The target was an RNA polymerase sigma-70 region 2 domain-containing protein from Bacteroidota.

Target sequence: MSYNSRYHHTAVQLQEEHLIIEAAKADPNNFAPLYDKYYKQIFGYLYQRMEDKDTAFDLTSQVFLKALTNLSKYEFKGVPFASWLYRIAHSELMQLFREQKINVVSMRILAT

Starting minibinder: MDILDITEEDIEKMSLEELEKLAQRLYEKVEGDDDGDKTGPGGISIKELLNIYWAFAKEAKGSPNYLRFFKSILKAILKMLKKKQ

Backbone model:
């Protein structure tokens, strides 16, 4: 049983999350529940792909900072907020690899 | 130490108290500036990033996960300040 498969969102759960997101657009204090909810998932995604724990922690923080600063551009599409966070995390991961000149083969493996 | 000499590595080593002192120094440095300097992620200004820092600090209640987020915010501000030079 995978960790993530136990926590599928119902329609009610998606609507409740949407309300939290709208509150966070109005006031950054309301972003904290989203940060707490998704932190471990995003960290796990990044750490699996780089094996340096401190770098994975730093990149996780950059993902949430970017999500918060661009939250006004987020549109609820009936899927969990995590979907948008994973897109940001992938983009940050690819940018990090380019900046660190990490092996291109490894980057292609992670992208598939 | 001059604020422009602070590195990202220096920030990584800071305690929560040291980070708060740094945030105060950064605010004092930009207090007279307008919010038109939108060089941060998503077009955010330094003052807006500091406001986010304090909003999260108010809600953090000592959570260790927020410490790394605070460091991320202050590193972004420092990078923006160094670009102004």
């Amino acid at each position: 049983m995978s960790y993530n498969s136990r926590y599928h969102h119902t329609a009610v759960q998606l609507q409740e999350e949407h309300l939290i997101i709208e509150a966070a657009k109005a006031d950054p204090n309301n972003f904290a529940p989203l940060y707490d909810k998704y932190y471990k998932q995003i960290f796990g995604y990044l750490y699996q792909r780089m094996e340096d724990k401190d770098t994975a922690f730093d990149l996780t923080s950059q993902v949430f900072l970017k999500a918060l600063t661009n939250l006004s551009k987020y549109e609820f599409k009936g899927v969990p907020f995590a979907s948008w966070l994973y897109r940001i995390a992938h983009s940050e991961l690819m940018q990090l690899f380019r900046e660190q000149k990490i092996n291109v083969v490894s980057m292609r493996i992670l992208a598939t | 130490m001059d604020i422009l000499d602070i590195t990202e590595e220096d920030i990584e080593k800071m305690s929560l108290e040291e980070l708060e002192k740094l945030a105060q120094r950064l605010y004092e440095k930009v207090e007279g500036d307008d919010d038109g300097d939108k060089t941060g992620p998503g077009g955010i200004s330094i003052k807006e990033l500091l406001n986010i820092y304090w909003a999260f600090a108010k809600e953090a209640k000592g959570s260790p996960n927020y410490l790394r987020f605070f460091k991320s915010i202050l590193k972004a501000i420092l990078k923006m300040l160094k670009k102004k030079q």

All structures and outcomes here were computed, not measured, with each effect judged by comparing predicted interfaces.

## R68→Y and S72→K

The binder mutant R68→Y with S72→K was predicted to preserve affinity. R68 had formed salt bridges with the target's D54 and D58 and rested against its F57. Tyrosine kept the F57 contact and hydrogen-bonded to D54. Meanwhile, the new lysine took over the D58 salt bridge, kept serine's contact with target S61, and reached target Q62 and L65. Gains and losses may have cancelled, and the starting design remained the running best.

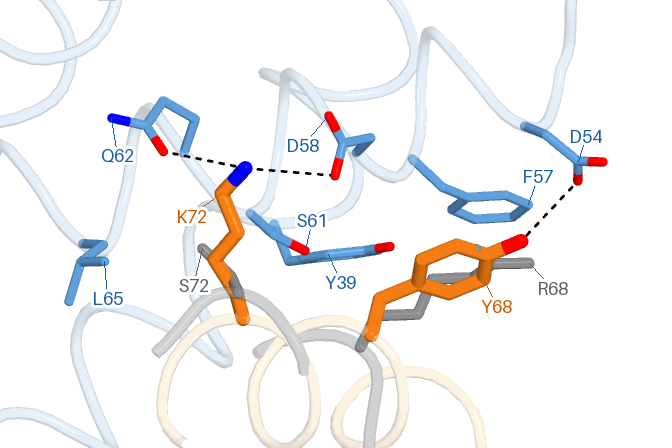
R68→Y and S72→K near target D54, F57, D58 and Q62, with old side chains in gray, new ones in orange and target residues in blue. Each close-up shows one of several predicted models, with close polar atoms joined by dashes; the text counts only contacts that most of the models share.

## F56→Y and R68→N

Next came F56→Y with R68→N, giving a looser predicted binder than the running best. F56 had sat against the target's F31 and A32, while R68 had paired with its D54 and D58. The mutant could not be placed reliably on the target, so there were no new contacts to interpret, and neither mutation could be blamed alone.

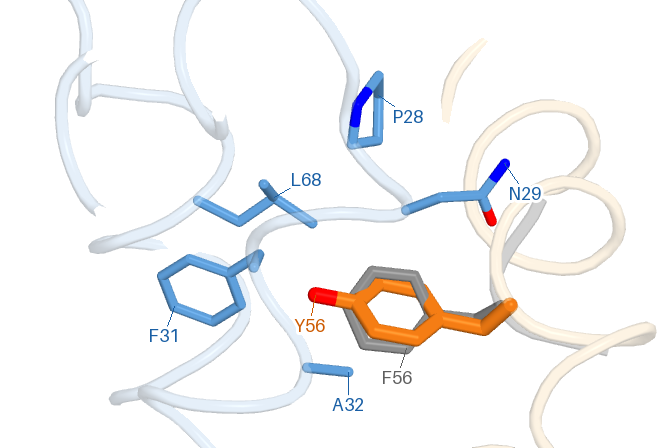
F56→Y beside target P28, F31, A32 and L68.

## E59→A and F69→L

After E59→A and F69→L, the binder was predicted to hold the target far more tightly than the running best did. E59 had leaned on target N29, which alanine only grazed. Leucine at 69 kept phenylalanine's contacts with target Y35 and L65 but gave up F64. A smaller hydrophobic side chain may have seated the helix more comfortably, though removing the glutamate could also have helped. Both mutations were carried forward in the new running best.

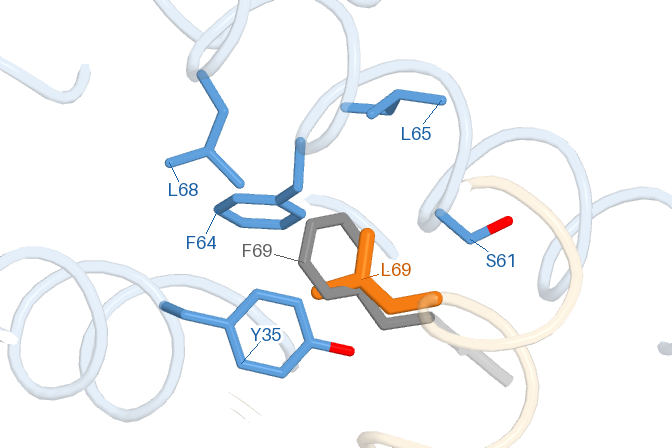
F69→L among target Y35, F64, L65 and L68.

## L69→D

With L69→D, the modelled interaction was strongly disfavoured relative to the running best. Leucine had nestled against the target's Y35 and L65, whereas the aspartate mutant had no dependable bound arrangement. The likely problem was burying a charge: a carboxylate must shed its water to enter a largely nonpolar site, and gets little in return.

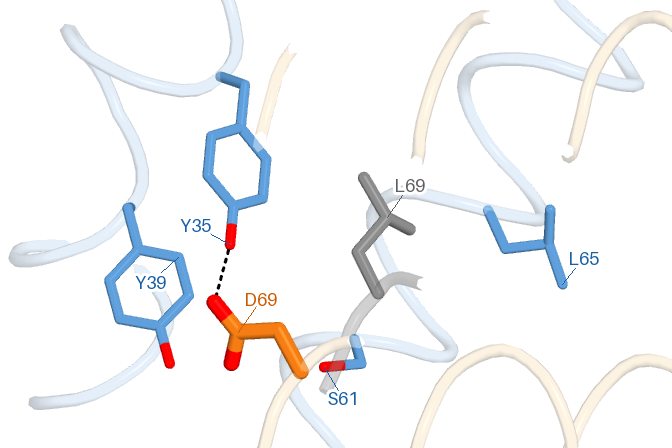
L69→D near target Y35, Y39, S61 and L65.

## Y66→S

The Y66→S mutant was a much weaker predicted binder than the running best. Tyrosine had lain against target Y35 and D36 and hydrogen-bonded to D36, but serine hardly reached Y35. Although some packing appeared elsewhere, binder R68 lost its salt bridges and binder F56 lost touch with target L68. This suggested that the large ring also helped position its neighbours.

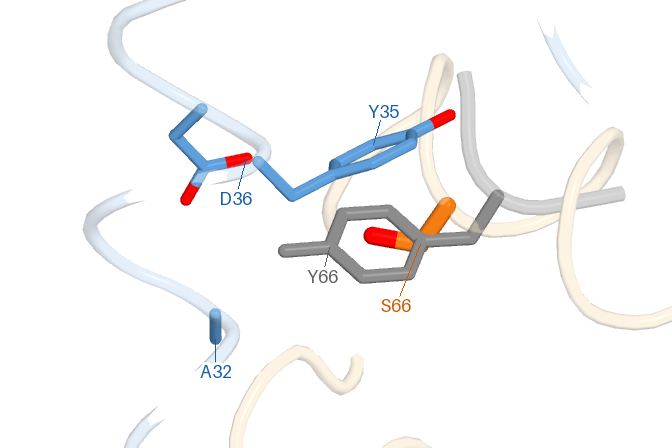
Y66→S facing target A32, Y35 and D36.

## Y66→N

Mutant Y66→N was predicted to lower affinity relative to the running best. Asparagine made a hydrogen bond to target Y35, but reproduced neither tyrosine's packing nor its bond to target D36. The new polar contact may explain why the loss was milder than with serine.

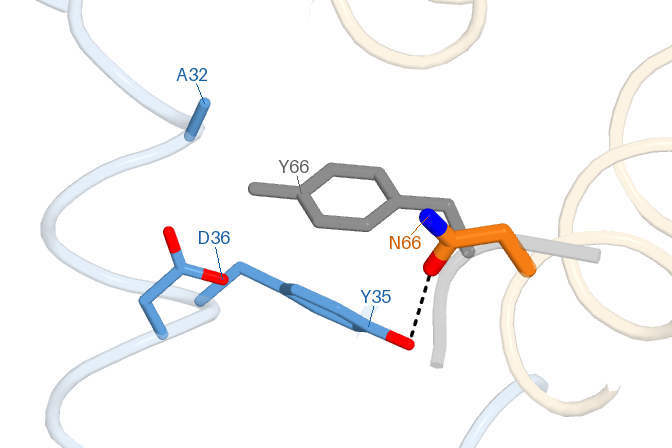
Y66→N alongside target A32, Y35 and D36.

## N65→G

The next mutation, N65→G, produced a looser predicted binder than the running best. The backbone hydrogen bond to target Y35 survived, since it needed no side chain, but asparagine's packing against target Y39 disappeared. That lost contact could account for the result, as could glycine's extra flexibility in a helix.

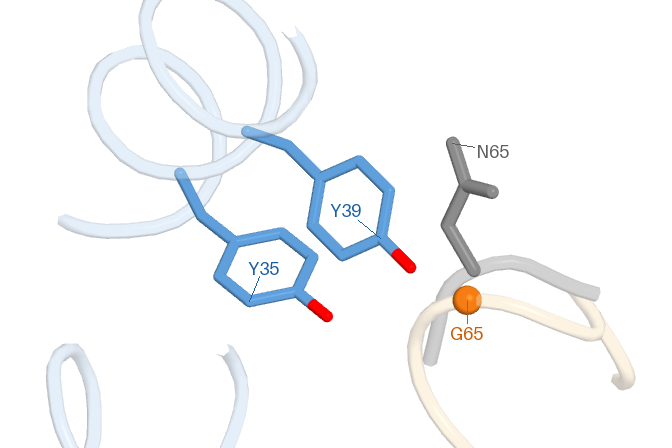
N65→G next to target Y35 and Y39.

## F56→Y

After F56→Y alone, the binder was expected to grip the target more loosely than the running best did. Phenylalanine had touched the target's F31, A32, Y35 and L68. Tyrosine kept all but Y35 and added a hydrogen bond to the backbone of target P28. That bond apparently did not repay the cost of fitting a hydroxyl into a mostly hydrophobic patch.

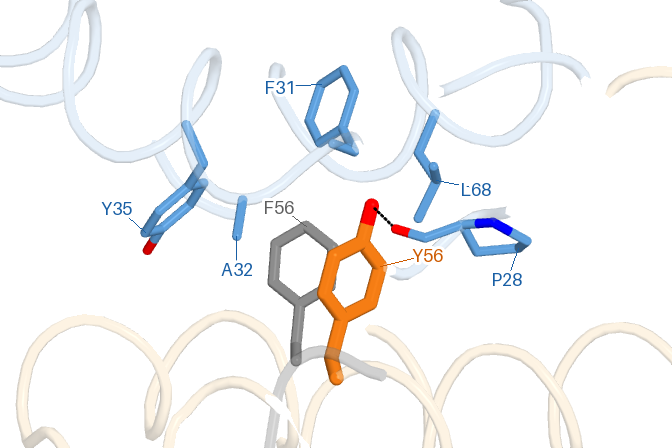
F56→Y amid target P28, F31, A32, Y35 and L68.

## L69→Y

Under L69→Y, predicted binding was heavily disfavoured compared with the running best. Leucine had fitted against target Y35 and L65, but no trustworthy complex emerged with tyrosine. Phenylalanine had been accommodated here in the starting design, so the added hydroxyl, on top of the ring's bulk, was a plausible culprit.

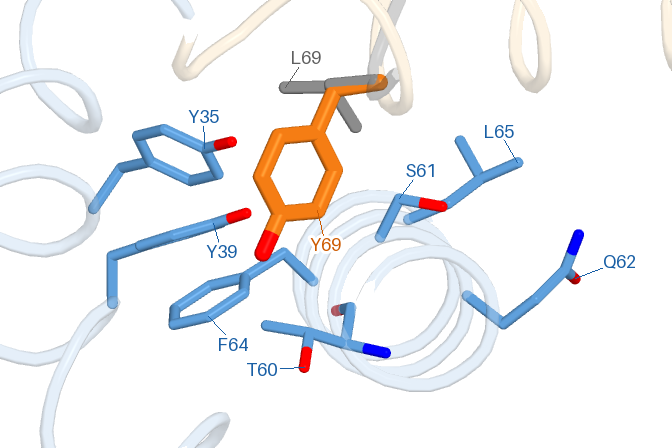
L69→Y, laid onto the earlier design's pose, near target Y35, S61, F64 and L65.

## A55→N, N65→E and S72→N

The mutant combining A55→N, N65→E and S72→N was computed to be a weaker binder than the running best. N55 still touched target P28 and N29, and E65 retained the contacts with target Y35 and Y39. N72 kept serine's hydrogen bond to target S61 and added another to D58, while binder R68 lost its salt bridges to D54 and D58. The new asparagine may have competed for D58, or the glutamate may have diverted the arginine, but the effects could not be separated.

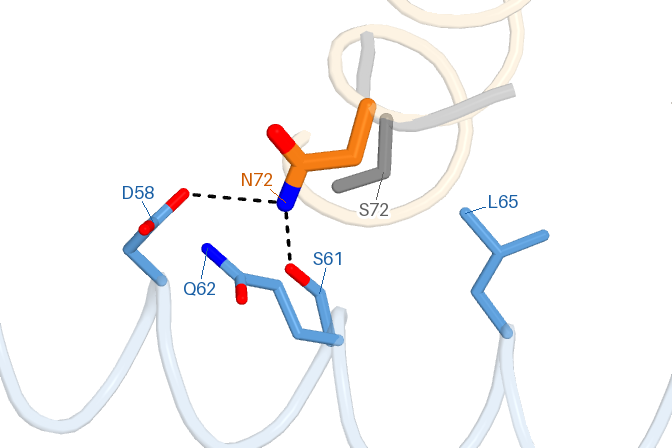
S72→N near target D58, S61, Q62 and L65.

## Y66→L

Mutant Y66→L was predicted to have far lower affinity than the running best. Leucine still met target Y35 but lost tyrosine's contact and hydrogen bond with D36. Binder A55 also came away from target P28 and N29, and binder R68 lost its bridge to D58. Together with serine and asparagine, this suggested that the site needed both a broad ring and a far-reaching polar tip.

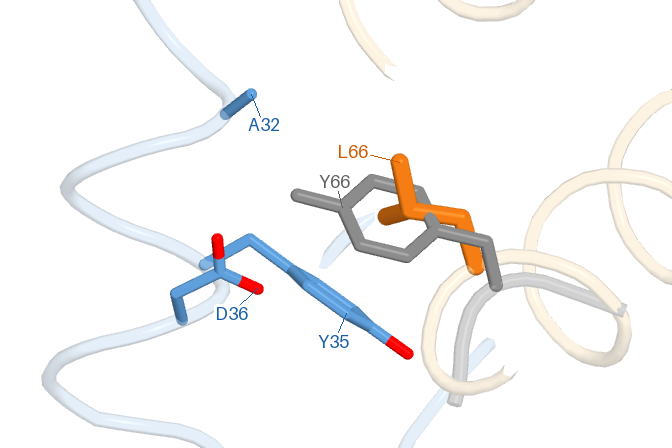
Y66→L opposite target A32, Y35 and D36.

## F56→S

When F56→S was evaluated, the result was a looser predicted binder than the running best. Where phenylalanine had covered the target's F31, A32, Y35 and L68, serine made no lasting contact. It was probably too short and too polar to fill this hydrophobic patch.

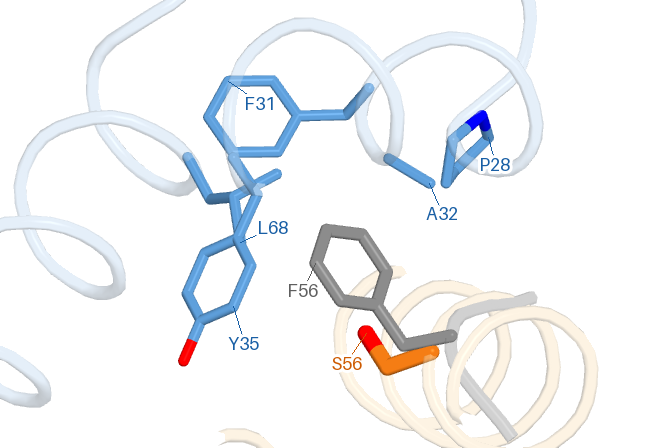
F56→S with target F31, A32, Y35 and L68.

## N65→D, R68→Y and A76→L

After N65→D, R68→Y and A76→L, the modelled binder held the target more tightly than the running best did. D65 preserved asparagine's contacts with target Y35 and Y39. Y68 traded arginine's salt bridges for a hydrogen bond to target D54, packing against F57 and D58, and a backbone hydrogen bond to S61. L76 settled onto target L65, which alanine had only brushed, while binder Y66 lost its packing against D36.

Broader packing may have outweighed the lost charge pairs, though no single mutation could take the credit. All three were carried forward in the new running best.

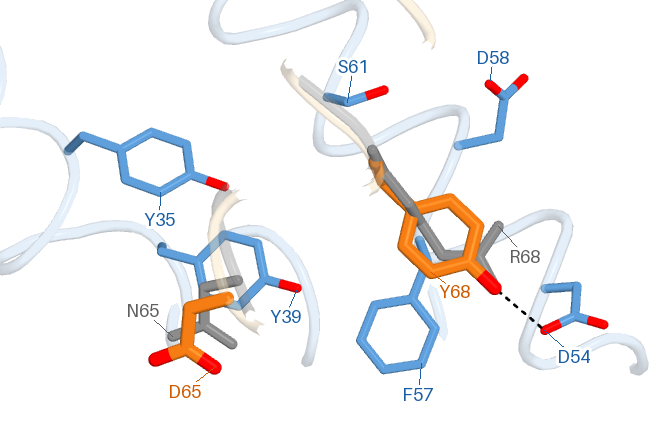
R68→Y and N65→D near target Y35, Y39, D54, F57 and D58.

## P41→E and F70→Y

With P41→E and F70→Y, the computed interaction was disfavoured relative to the running best. The loop proline had skimmed target T69, and glutamate instead formed a salt bridge with target K66. Neither side chain at binder position 70 touched the target consistently, and binder D65 lost its contact with target Y39. Removing proline may have loosened the loop, or tyrosine may have disturbed the binder's own packing, but the contacts did not settle the question.

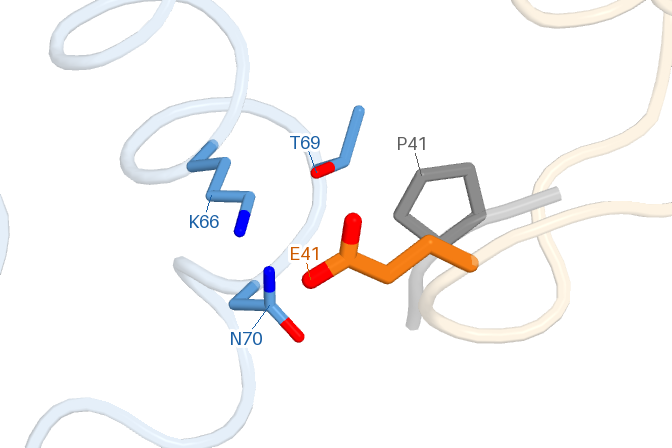
P41→E beside target K66, T69 and N70.

## L76→V

The L76→V mutant was a weaker predicted binder than the running best. Leucine had pressed against target L65, and the shorter valine scarcely reached it. Reach therefore seemed to matter as well as hydrophobicity, and valine's poorer fit to helical backbones may have added to the loss.

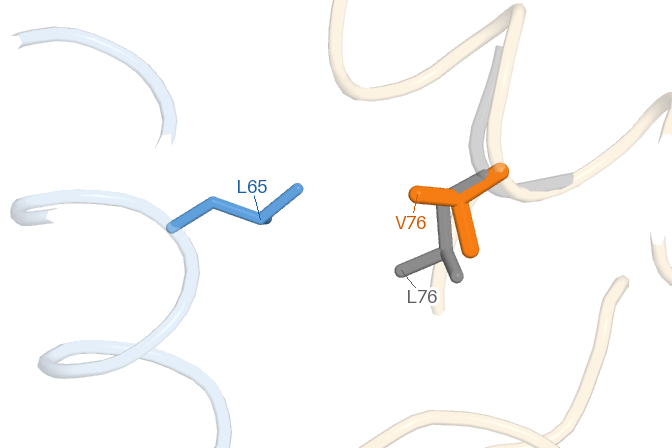
L76→V across from target L65.

## L49→R and A59→V

The mutant L49→R with A59→V was predicted to fall well below the running best in affinity, a large loss. L49 had only glancing contact with target L65 and T69, as had A59 with target A32. The mutant's placement was too uncertain to reveal new contacts. Arginine may have brought a charge into nonpolar surroundings, or valine may have crowded a tight spot.

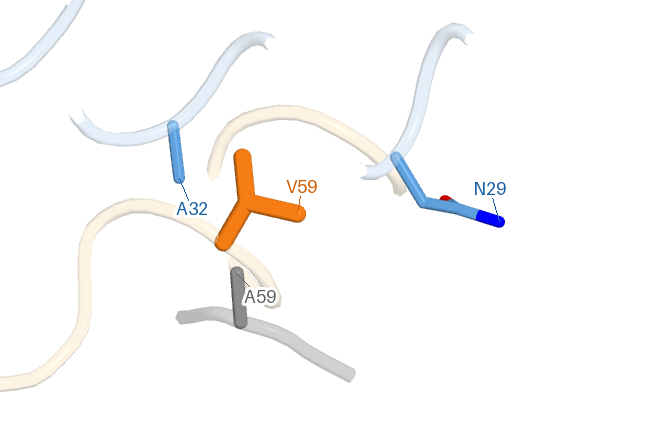
A59→V near target N29 and A32.

## F56→M

With F56→M under evaluation, the result was a tighter predicted binder than the running best. Methionine kept phenylalanine's contacts with target F31 and A32 but gave up Y35 and L68, and binder L69 now reached target L68. A flexible, nonpolar chain may have covered the patch while letting its neighbours settle, without tyrosine's hydroxyl or the gap left by serine. The mutation was kept.

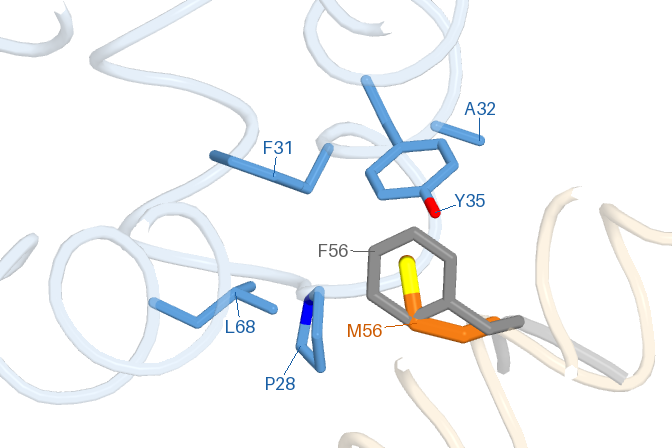
F56→M among target F31, A32, Y35 and L68.

## What this target wants

The best design overall carried F56→M, E59→A, N65→D, R68→Y, F69→L and A76→L. Its interface was modelled with confidence, and it was predicted to bind far better than the starting design.

Final sequence: MDILDITEEDIEKMSLEELEKLAQRLYEKVEGDDDGDKTGPGGISIKELLNIYWAMAKAAKGSPDYLYLFKSILKLILKMLKKKQ

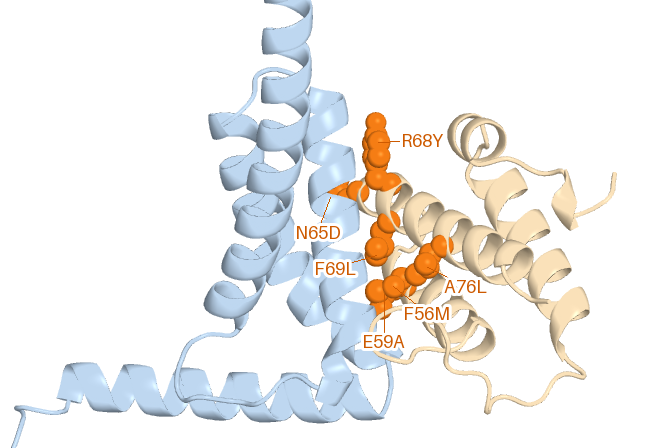
The whole final complex, with the target in pale blue, the binder in pale orange and side chains that differ from the start as orange spheres.

The predictions favoured a core of medium-sized hydrophobic side chains on the binder: methionine at 56 against target F31 and A32, leucine at 69 against target Y35, L65 and L68, and leucine at 76 reaching target L65. Binder I44, I52 and A55 added packing nearby.

Around that core, they favoured tyrosine at binder position 66, lying on target Y35 and hydrogen-bonding to D36, and a side chain at 65 able to touch target Y39. Alanine at 59, aspartate at 65 and tyrosine at 68 arrived with other mutations, so their individual value remained uncertain. Binder S72 stayed in place, bonded to target S61.

The predictions disfavoured aspartate or tyrosine at binder position 69, hydroxyl-bearing side chains at 56, every tested replacement of Y66, glycine at 65 and valine at 76. Several mutants gained a hydrogen bond or salt bridge and still fared worse, so well-fitted packing appeared to be the better guide against this target.